Researcher: The target is a protein-tyrosine-phosphatase from Streptomycetaceae.

Target sequence: MSVSRYRVCFVCTGNICRSPMAESVFRRALADRGLDGRVVVASAGTGGWHTGEPADPRATAALLAAGYDAGHTARQFRVDWFGRYDLVVALDRGHQRQLLRMAPTDQDILKIRLLRSFDPAAGPDGPDGPDVDVPDPYYGPDSGFEECLELIEAAMPGLLEAVAEQLGEPLAEKDPTP

Starting minibinder: QMSEKEIKEVLRKAREFIEHLKKHGKPLNYIEQSLVASKLYKLAKEGNKEAQELLEELKKFPQ

Predicted complex (target, then binder):
């Protein structure tokens, strides 16, 4: 059997809050559909100052409370990693802009997507702020980590559908689940 | 909930973390900074003006 796998990397700032949560949630979504052997899931930060650290304790708590695996070791996204991933998913427009400036080729630019672009309920950007960002929870209330997790979860059906299409395995029709 | 002594300690630690971030560009202690940020947010929401100022200063350093 071929072991060529589709490769997805989620990117935020420090790789301790938003992108580890996205990684854990998407990995479970894939496993639930029997696709986890077909897809490599990872995460990284635009900054490297947390490299080697686990997820923020508040992100860990939110993941565990919702029944997700919370194991994580922070990494900094490197420019040569555009060659290692098929899809690079930015958690907000700031991360997206940083990745776009970093990407060496037009083909690498095409790999970069906003996470919430996969959520059909996310609106277009307004003049005063992004409708398509996962907000940084670090300096806000602890409940902000749960809110980020909900925004991440809401994007997963669309992301899963897009990845399954790339695998040549369109998702089978099933009843919508709330 | 927090005593006056506990509030002063949170504010002192927040000042220490800000100074370290300015000098080194990374947290002095990642876990402790996470906990102080949570307490600082609560103090700021409760109306503590120094906590409000320190929180705005900490926000200048993305994590």
């Amino acid at each position: 059997m071929s072991v060529s796998r589709y490769r997805v990397c989620f990117v935020c700032t420090g790789n301790i809050c938003r992108s580890p949560m996205a990684e854990s949630v998407f990995r479970r979504a894939l496993a639930d559909r029997g696709l986890d052997g077909r897809v490599v899931v990872a995460s990284a930060g635009t900054g490297g100052w947390h490299t080697g650290e686990p997820a923020d304790p508040r992100a860990t708590a939110a993941l565990l409370a919702a029944g997700y695996d919370a194991g994580h070791t922070a990494r900094q996204f490197r420019v040569d990693w555009f060659g290692r991933y098929d899809l690079v998913v930015a958690l907000d427009r700031g991360h997206q802009r940083q990745l776009l400036r970093m990407a060496p080729t037009d083909q690498d630019i095409l790999k970069i997507r906003l996470l919430r672009s996969f959520d059909p309920a996310a609106g277009p950007d307004g003049p005063d702020g992004p409708d398509v960002d996962v907000p940084d929870p670090y300096y806000g209330p602890d409940s902000g980590f749960e809110e980020c997790l909900e925004l991440i979860e809401a994007a997963m059906p669309g992301l899963l559908e897009a990845v399954a299409e790339q695998l040549g395995e369109p998702l089978a029709e099933k009843d919508p689940t709330p | 909930q927090m005593s006056e002594k506990e509030i002063k300690e949170v504010l002192r630690k927040a000042r220490e973390f800000i100074e370290h971030l300015k000098k080194h560009g990374k947290p002095l202690n990642y876990i402790e900074q996470s906990l102080v940020a949570s307490k600082l947010y609560k103090l700021a929401k409760e109306g503590n003006k120094e906590a409000q100022e320190l929180l705005e200063e900490l926000k200048k350093f993305p994590q």

Modeller: All structures and outcomes here are computed predictions, with no experimental check.

Researcher: For the first trial, tell me what K26Q/L58R does to predicted affinity.

Modeller: It lowers it sharply. In the starting binder, loop residue Lys26 rests against the target's Trp49, while Leu58 in helix 3 packs against the target's Tyr139 and hydrogen-bonds to it through the backbone. The variant has no reliable bound pose. A charged arginine may suit that aromatic contact poorly, but its effect cannot be separated from that of K26Q.

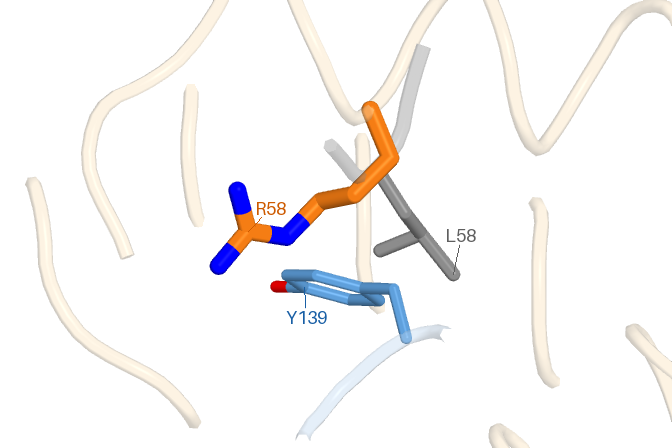
L58R beside the target's Tyr139, with the variant laid onto the earlier pose, the old side chain gray, the new one orange and target residues blue. Each close-up shows one of several predicted models, with close polar atoms joined by dashes; the text counts only contacts that most of the models share.

Researcher: Is the Q63G variant predicted to bind less or more avidly than the running best?

Modeller: Less avidly. The binder's terminal Gln63 packs against the target's Tyr138 and Tyr139, hydrogen-bonds to His50 and makes a backbone-to-backbone bond with Gly14. Glycine offers only backbone bonds to Trp49 and His50, and the binder's Pro62 now leans on Trp49. These apparently cannot replace the glutamine's reach. The starting design stays.

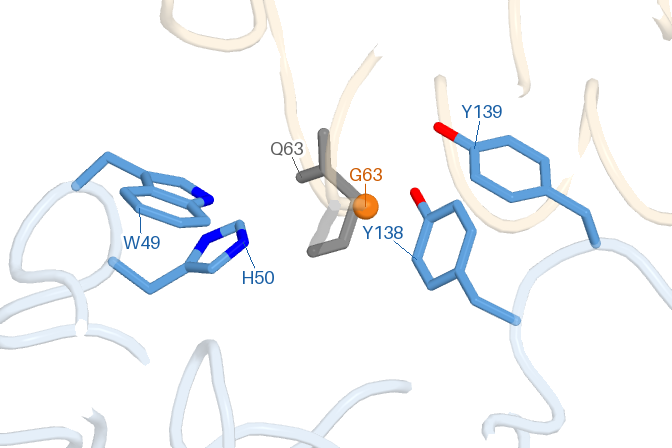
Q63G with the target's Trp49, His50, Tyr138 and Tyr139.

Researcher: Is the predicted effect of L58F on affinity positive, negative or null?

Modeller: Positive, so this becomes the running best. Phenylalanine keeps leucine's packing and backbone bond with the target's Tyr139. Elsewhere, the binder's Gln63 gains a hydrogen bond to Tyr139, while its Ser34 loses a backbone bond to Tyr138. An aromatic ring plausibly fits against the tyrosine better than leucine does.

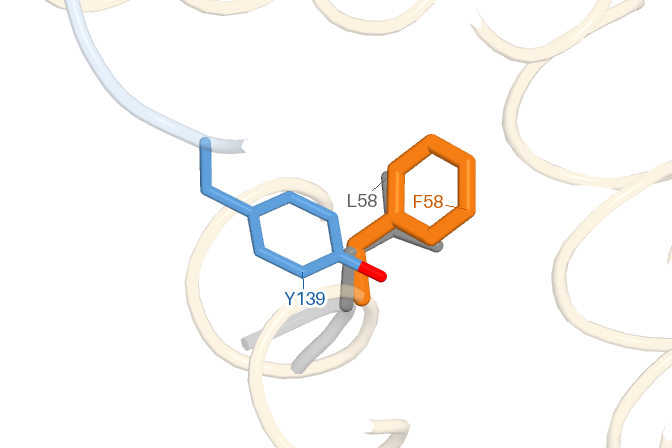
L58F beside the target's Tyr139.

Researcher: Identify the impact of Y30F/K59N on predicted binding strength.

Modeller: It increases, and both substitutions are carried forward with L58F. In binder helix 2, Tyr30 lies against the target's Glu53 and Pro54. Phenylalanine keeps those contacts and extends to Ile16, His50, Ala55 and Asp56. In helix 3, Asn59 packs against the target's Tyr139 as lysine did. Losing the hydroxyl may let the ring settle closer, but either substitution could account for the gain.

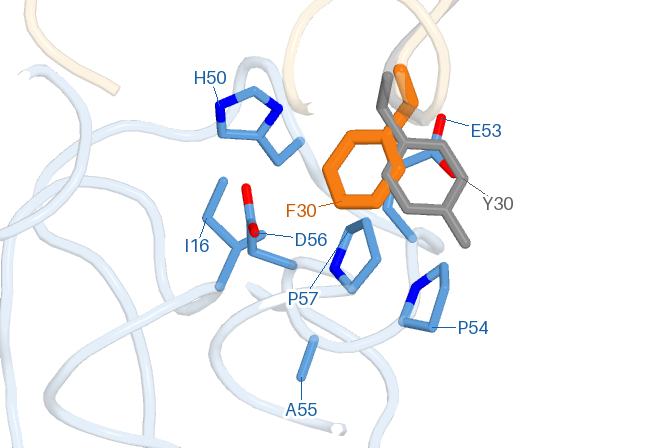
Y30F with the target's Ile16, His50 and Glu53 through Pro57.

Researcher: Is the P62Y variant predicted to be worse at binding than the running best?

Modeller: Yes, far worse, and it is dropped. Pro62, in the binder's tail, makes a backbone hydrogen bond to the target's Trp49. With tyrosine, no convincing complex emerges. Proline restricts the backbone, so it may hold the tail in a shape that presents Gln63 to the target.

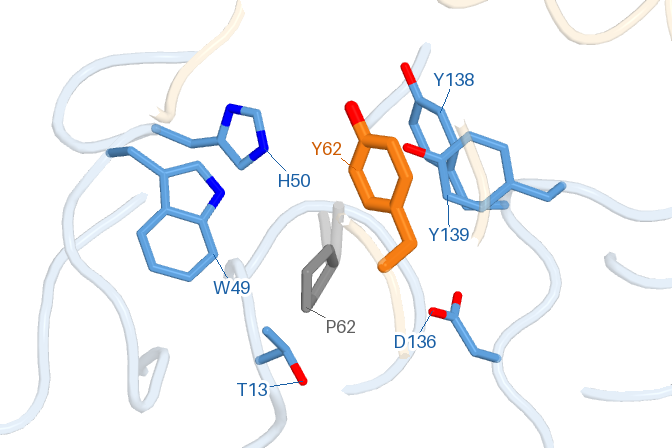
P62Y laid onto the earlier pose, near the target's Thr13, Trp49, His50, Asp136, Tyr138 and Tyr139.

Researcher: Comment on whether A37S/F61H favours or disfavours predicted binding.

Modeller: It strongly disfavours it, so neither is kept. Ala37 in binder helix 2 packs against the target's Tyr138, whereas serine only grazes Tyr139. In the tail, His61 retains phenylalanine's backbone bond to Tyr139. The binder also loses the Gln33 bond to Tyr138, the Leu55 packing on Tyr139 and the Pro62 bond to Trp49. Both replacements are more polar, and either could unsettle the fit around the tyrosines.

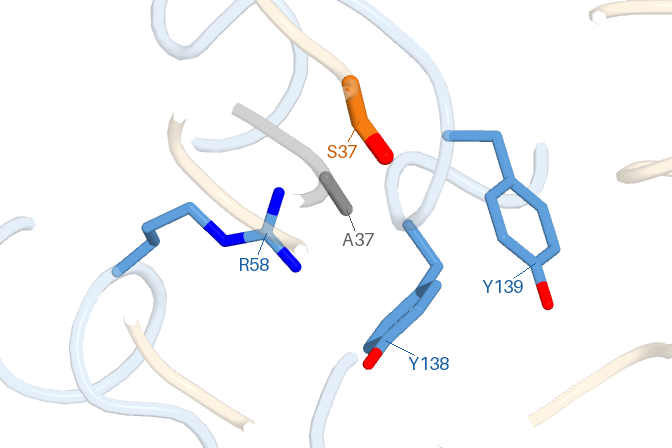
A37S with the target's Arg58, Tyr138 and Tyr139.

Researcher: Tell me what F30M/A37L does to expected affinity.

Modeller: It lowers it greatly, and the running best stands. The variant has no dependable pose in which to trace the binder's Phe30 contacts around the target's Pro54, or its Ala37 contact with Tyr138. Leucine may be too bulky for alanine's place, though methionine's part is unresolved.

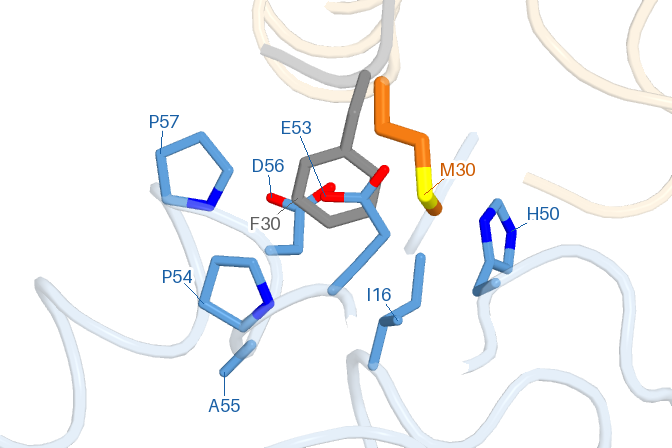
F30M laid onto the earlier pose, with the target's Ile16, His50 and Glu53 through Pro57.

Researcher: Is the Y41H variant expected to bind less or more avidly than the running best?

Modeller: Much less avidly, so tyrosine stays. Tyr41 in binder helix 2 covers the target's Gly140 and Pro141, and with histidine the placement of the binder becomes uncertain. Glycine and proline offer a surface that suits a broad aromatic ring, and the smaller, more polar imidazole probably covers it poorly.

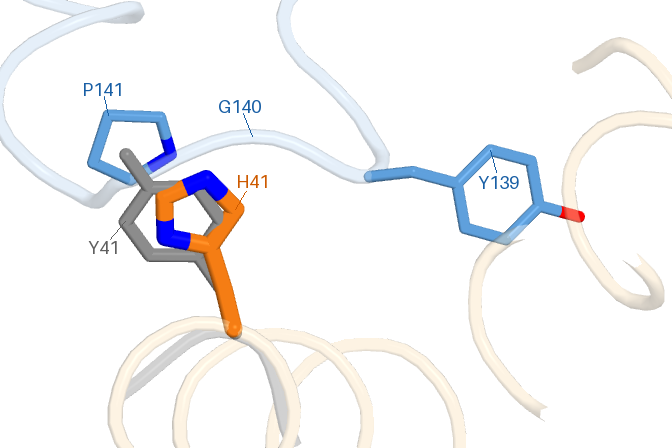
Y41H with the target's Tyr139, Gly140 and Pro141.

Researcher: Is the computed effect of A37Q/P62S on affinity positive, negative or null?

Modeller: Strongly negative, and both are discarded. The binder's Ala37 packs on the target's Tyr138 and its Pro62 bonds to Trp49, but the variant finds no reliable pose. Glutamine could crowd the tyrosine, serine could loosen the tail, or both.

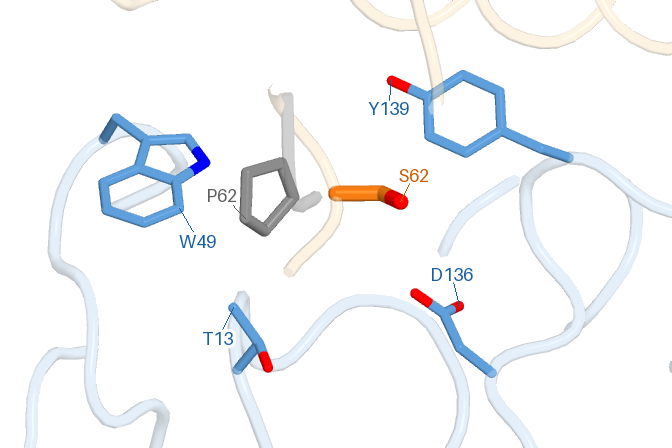
P62S laid onto the earlier pose, near the target's Thr13, Trp49, Asp136 and Tyr139.

Researcher: Identify the impact of F58L/F61Y on modelled binding strength.

Modeller: It decreases markedly, leaving the running best in place. Both binder positions keep their backbone bonds to the target's Tyr139, and Leu58 still packs against it. However, Ala37 loses its contact with Tyr138, and Pro62 and Gln63 lose backbone bonds to Trp49 and His50. Returning to leucine undoes an earlier gain, and the added hydroxyl at 61 may also shift the tail.

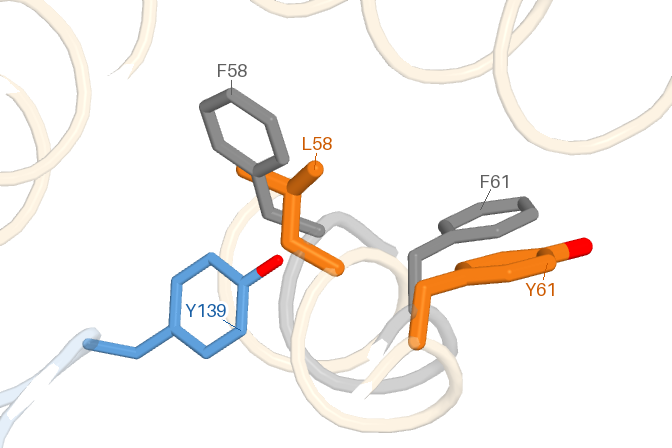
F58L/F61Y beside the target's Tyr139.

Researcher: Is the K42R variant predicted to be worse at binding than the running best?

Modeller: No, they're comparable, and lysine is retained. Lys42 in binder helix 2 only brushes the target's Asp142, and arginine makes no lasting contact with the target. Either could in principle form a salt bridge, but this position seems too peripheral for the swap to matter.

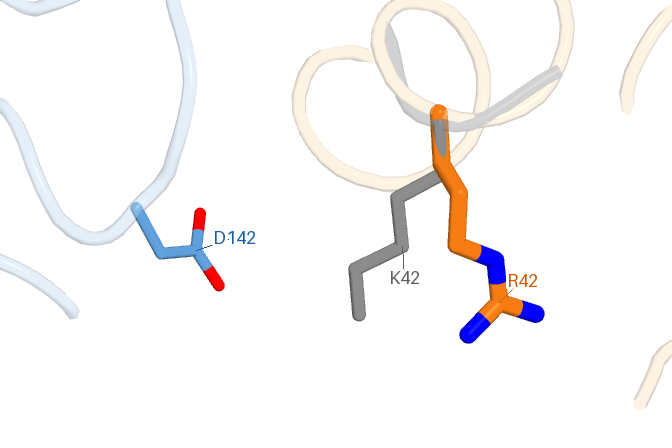
K42R near the target's Asp142.

Researcher: Comment on whether I31V/F58I favours or disfavours modelled binding.

Modeller: It disfavours it, so the pair is not adopted. Val31 in binder helix 2 packs on the target's Pro57 as isoleucine did, and Ile58 keeps phenylalanine's contacts with Tyr139. The binder's Ser38 gains a hydrogen bond to the target's Arg58. But Leu55 no longer packs on Tyr139, and Gln63 loses its bond to Tyr139 and its backbone bond to His50. That fits a preference for phenylalanine at binder position 58, although the shorter valine may contribute.

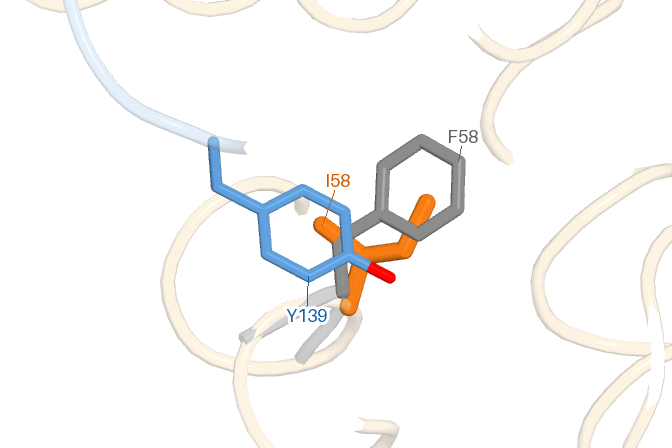
F58I beside the target's Tyr139.

Researcher: Tell me what S38I/F58L does to computed affinity.

Modeller: It lowers it steeply, with no trustworthy pose, and the running best is unchanged. Ser38 in binder helix 2 hydrogen-bonds to the target's Asp142, which isoleucine's side chain cannot do, and F58L again removes the ring beside Tyr139. Earlier designs dock with Leu58, which casts suspicion on a bulky hydrophobe beside the aspartate without isolating it.

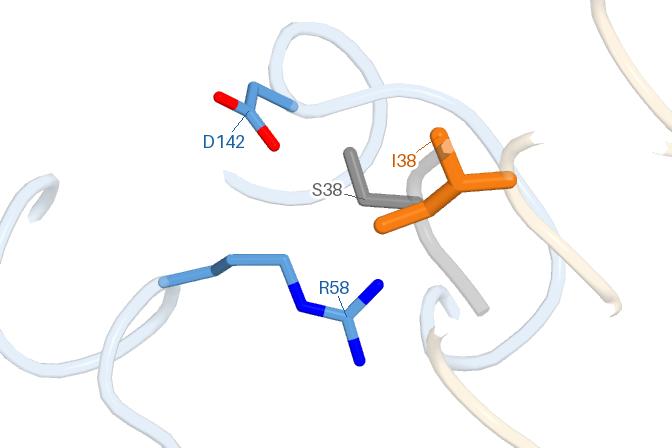
S38I with the target's Arg58 and Asp142.

Researcher: Is the F58W/P62Y variant predicted to bind less or more avidly than the running best?

Modeller: Far less avidly, and it is set aside. The binder's Phe58 contacts the target's Tyr139 and its Pro62 bonds to Trp49, while the variant cannot be placed with any certainty. P62Y does similar damage alone, so this says little about tryptophan at 58.

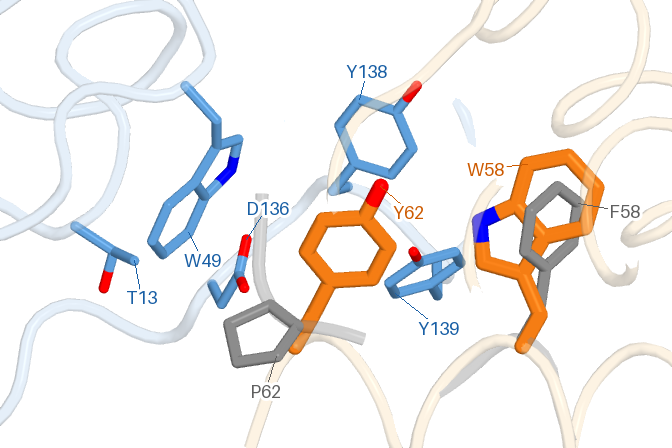
F58W/P62Y laid onto the earlier pose, with the target's Thr13, Trp49, Asp136, Tyr138 and Tyr139.

Researcher: Is the predicted effect of F30A on affinity positive, negative or null?

Modeller: About null, and phenylalanine stays. The binder's Phe30 spreads over the target's Ile16, His50 and Glu53 through Asp56, whereas alanine just skims His50 and Glu53. The contacts do not explain why so little changes. The ring appears dispensable, which cautions against crediting its wider packing for the gain from Y30F/K59N.

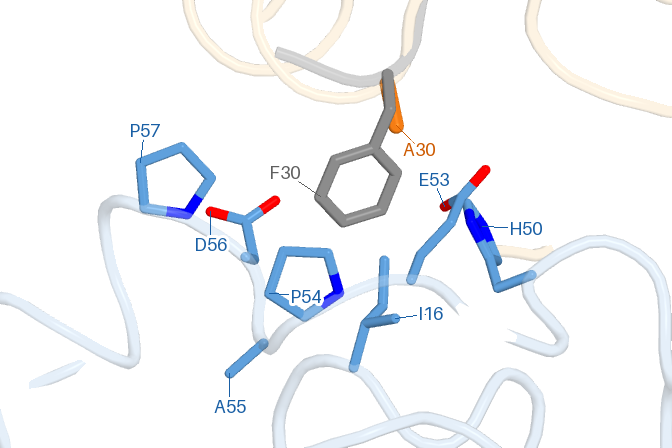
F30A with the target's Ile16, His50 and Glu53 through Pro57.

Researcher: Which design is best overall?

Modeller: The one carrying Y30F/L58F/K59N. It has a confidently modelled interface and is predicted to bind far better than the start.

Final sequence: QMSEKEIKEVLRKAREFIEHLKKHGKPLNFIEQSLVASKLYKLAKEGNKEAQELLEEFNKFPQ

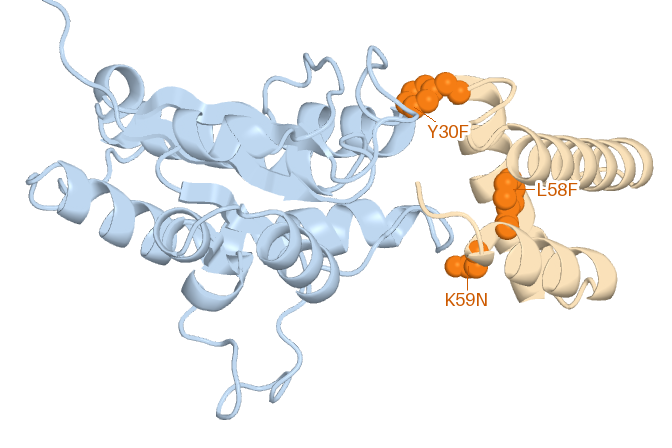
The whole final complex, with the target pale blue, the binder pale orange and the side chains that differ from the start as orange spheres.

Researcher: What does this target want from a binder?

Modeller: The predictions favour a close fit around its Tyr138 to Pro141 loop. On the binder, that means phenylalanine at 58 against Tyr139, flanked by Leu55 and Asn59, and tyrosine at 41 over Gly140 and Pro141. They also favour Pro62, probably to shape the tail, and a long polar Gln63 reaching His50 and both tyrosines.

Along binder helix 2, Gln33 bonds to the target's Tyr138, Ser34 to Asp56 and Arg58, and Ser38 to Asp142, while Ile31 packs on Pro57. Small Ala37, polar Ser38 and Phe61 look worth keeping, though they are only changed in paired substitutions.

The clearest things to avoid are histidine at 41, tyrosine at 62 and glycine at 63. Aliphatic or charged residues at 58 also look less suitable than phenylalanine. Position 42 tolerates arginine and position 30 tolerates alanine, so even a broad contact need not be one that predicted binding depends on.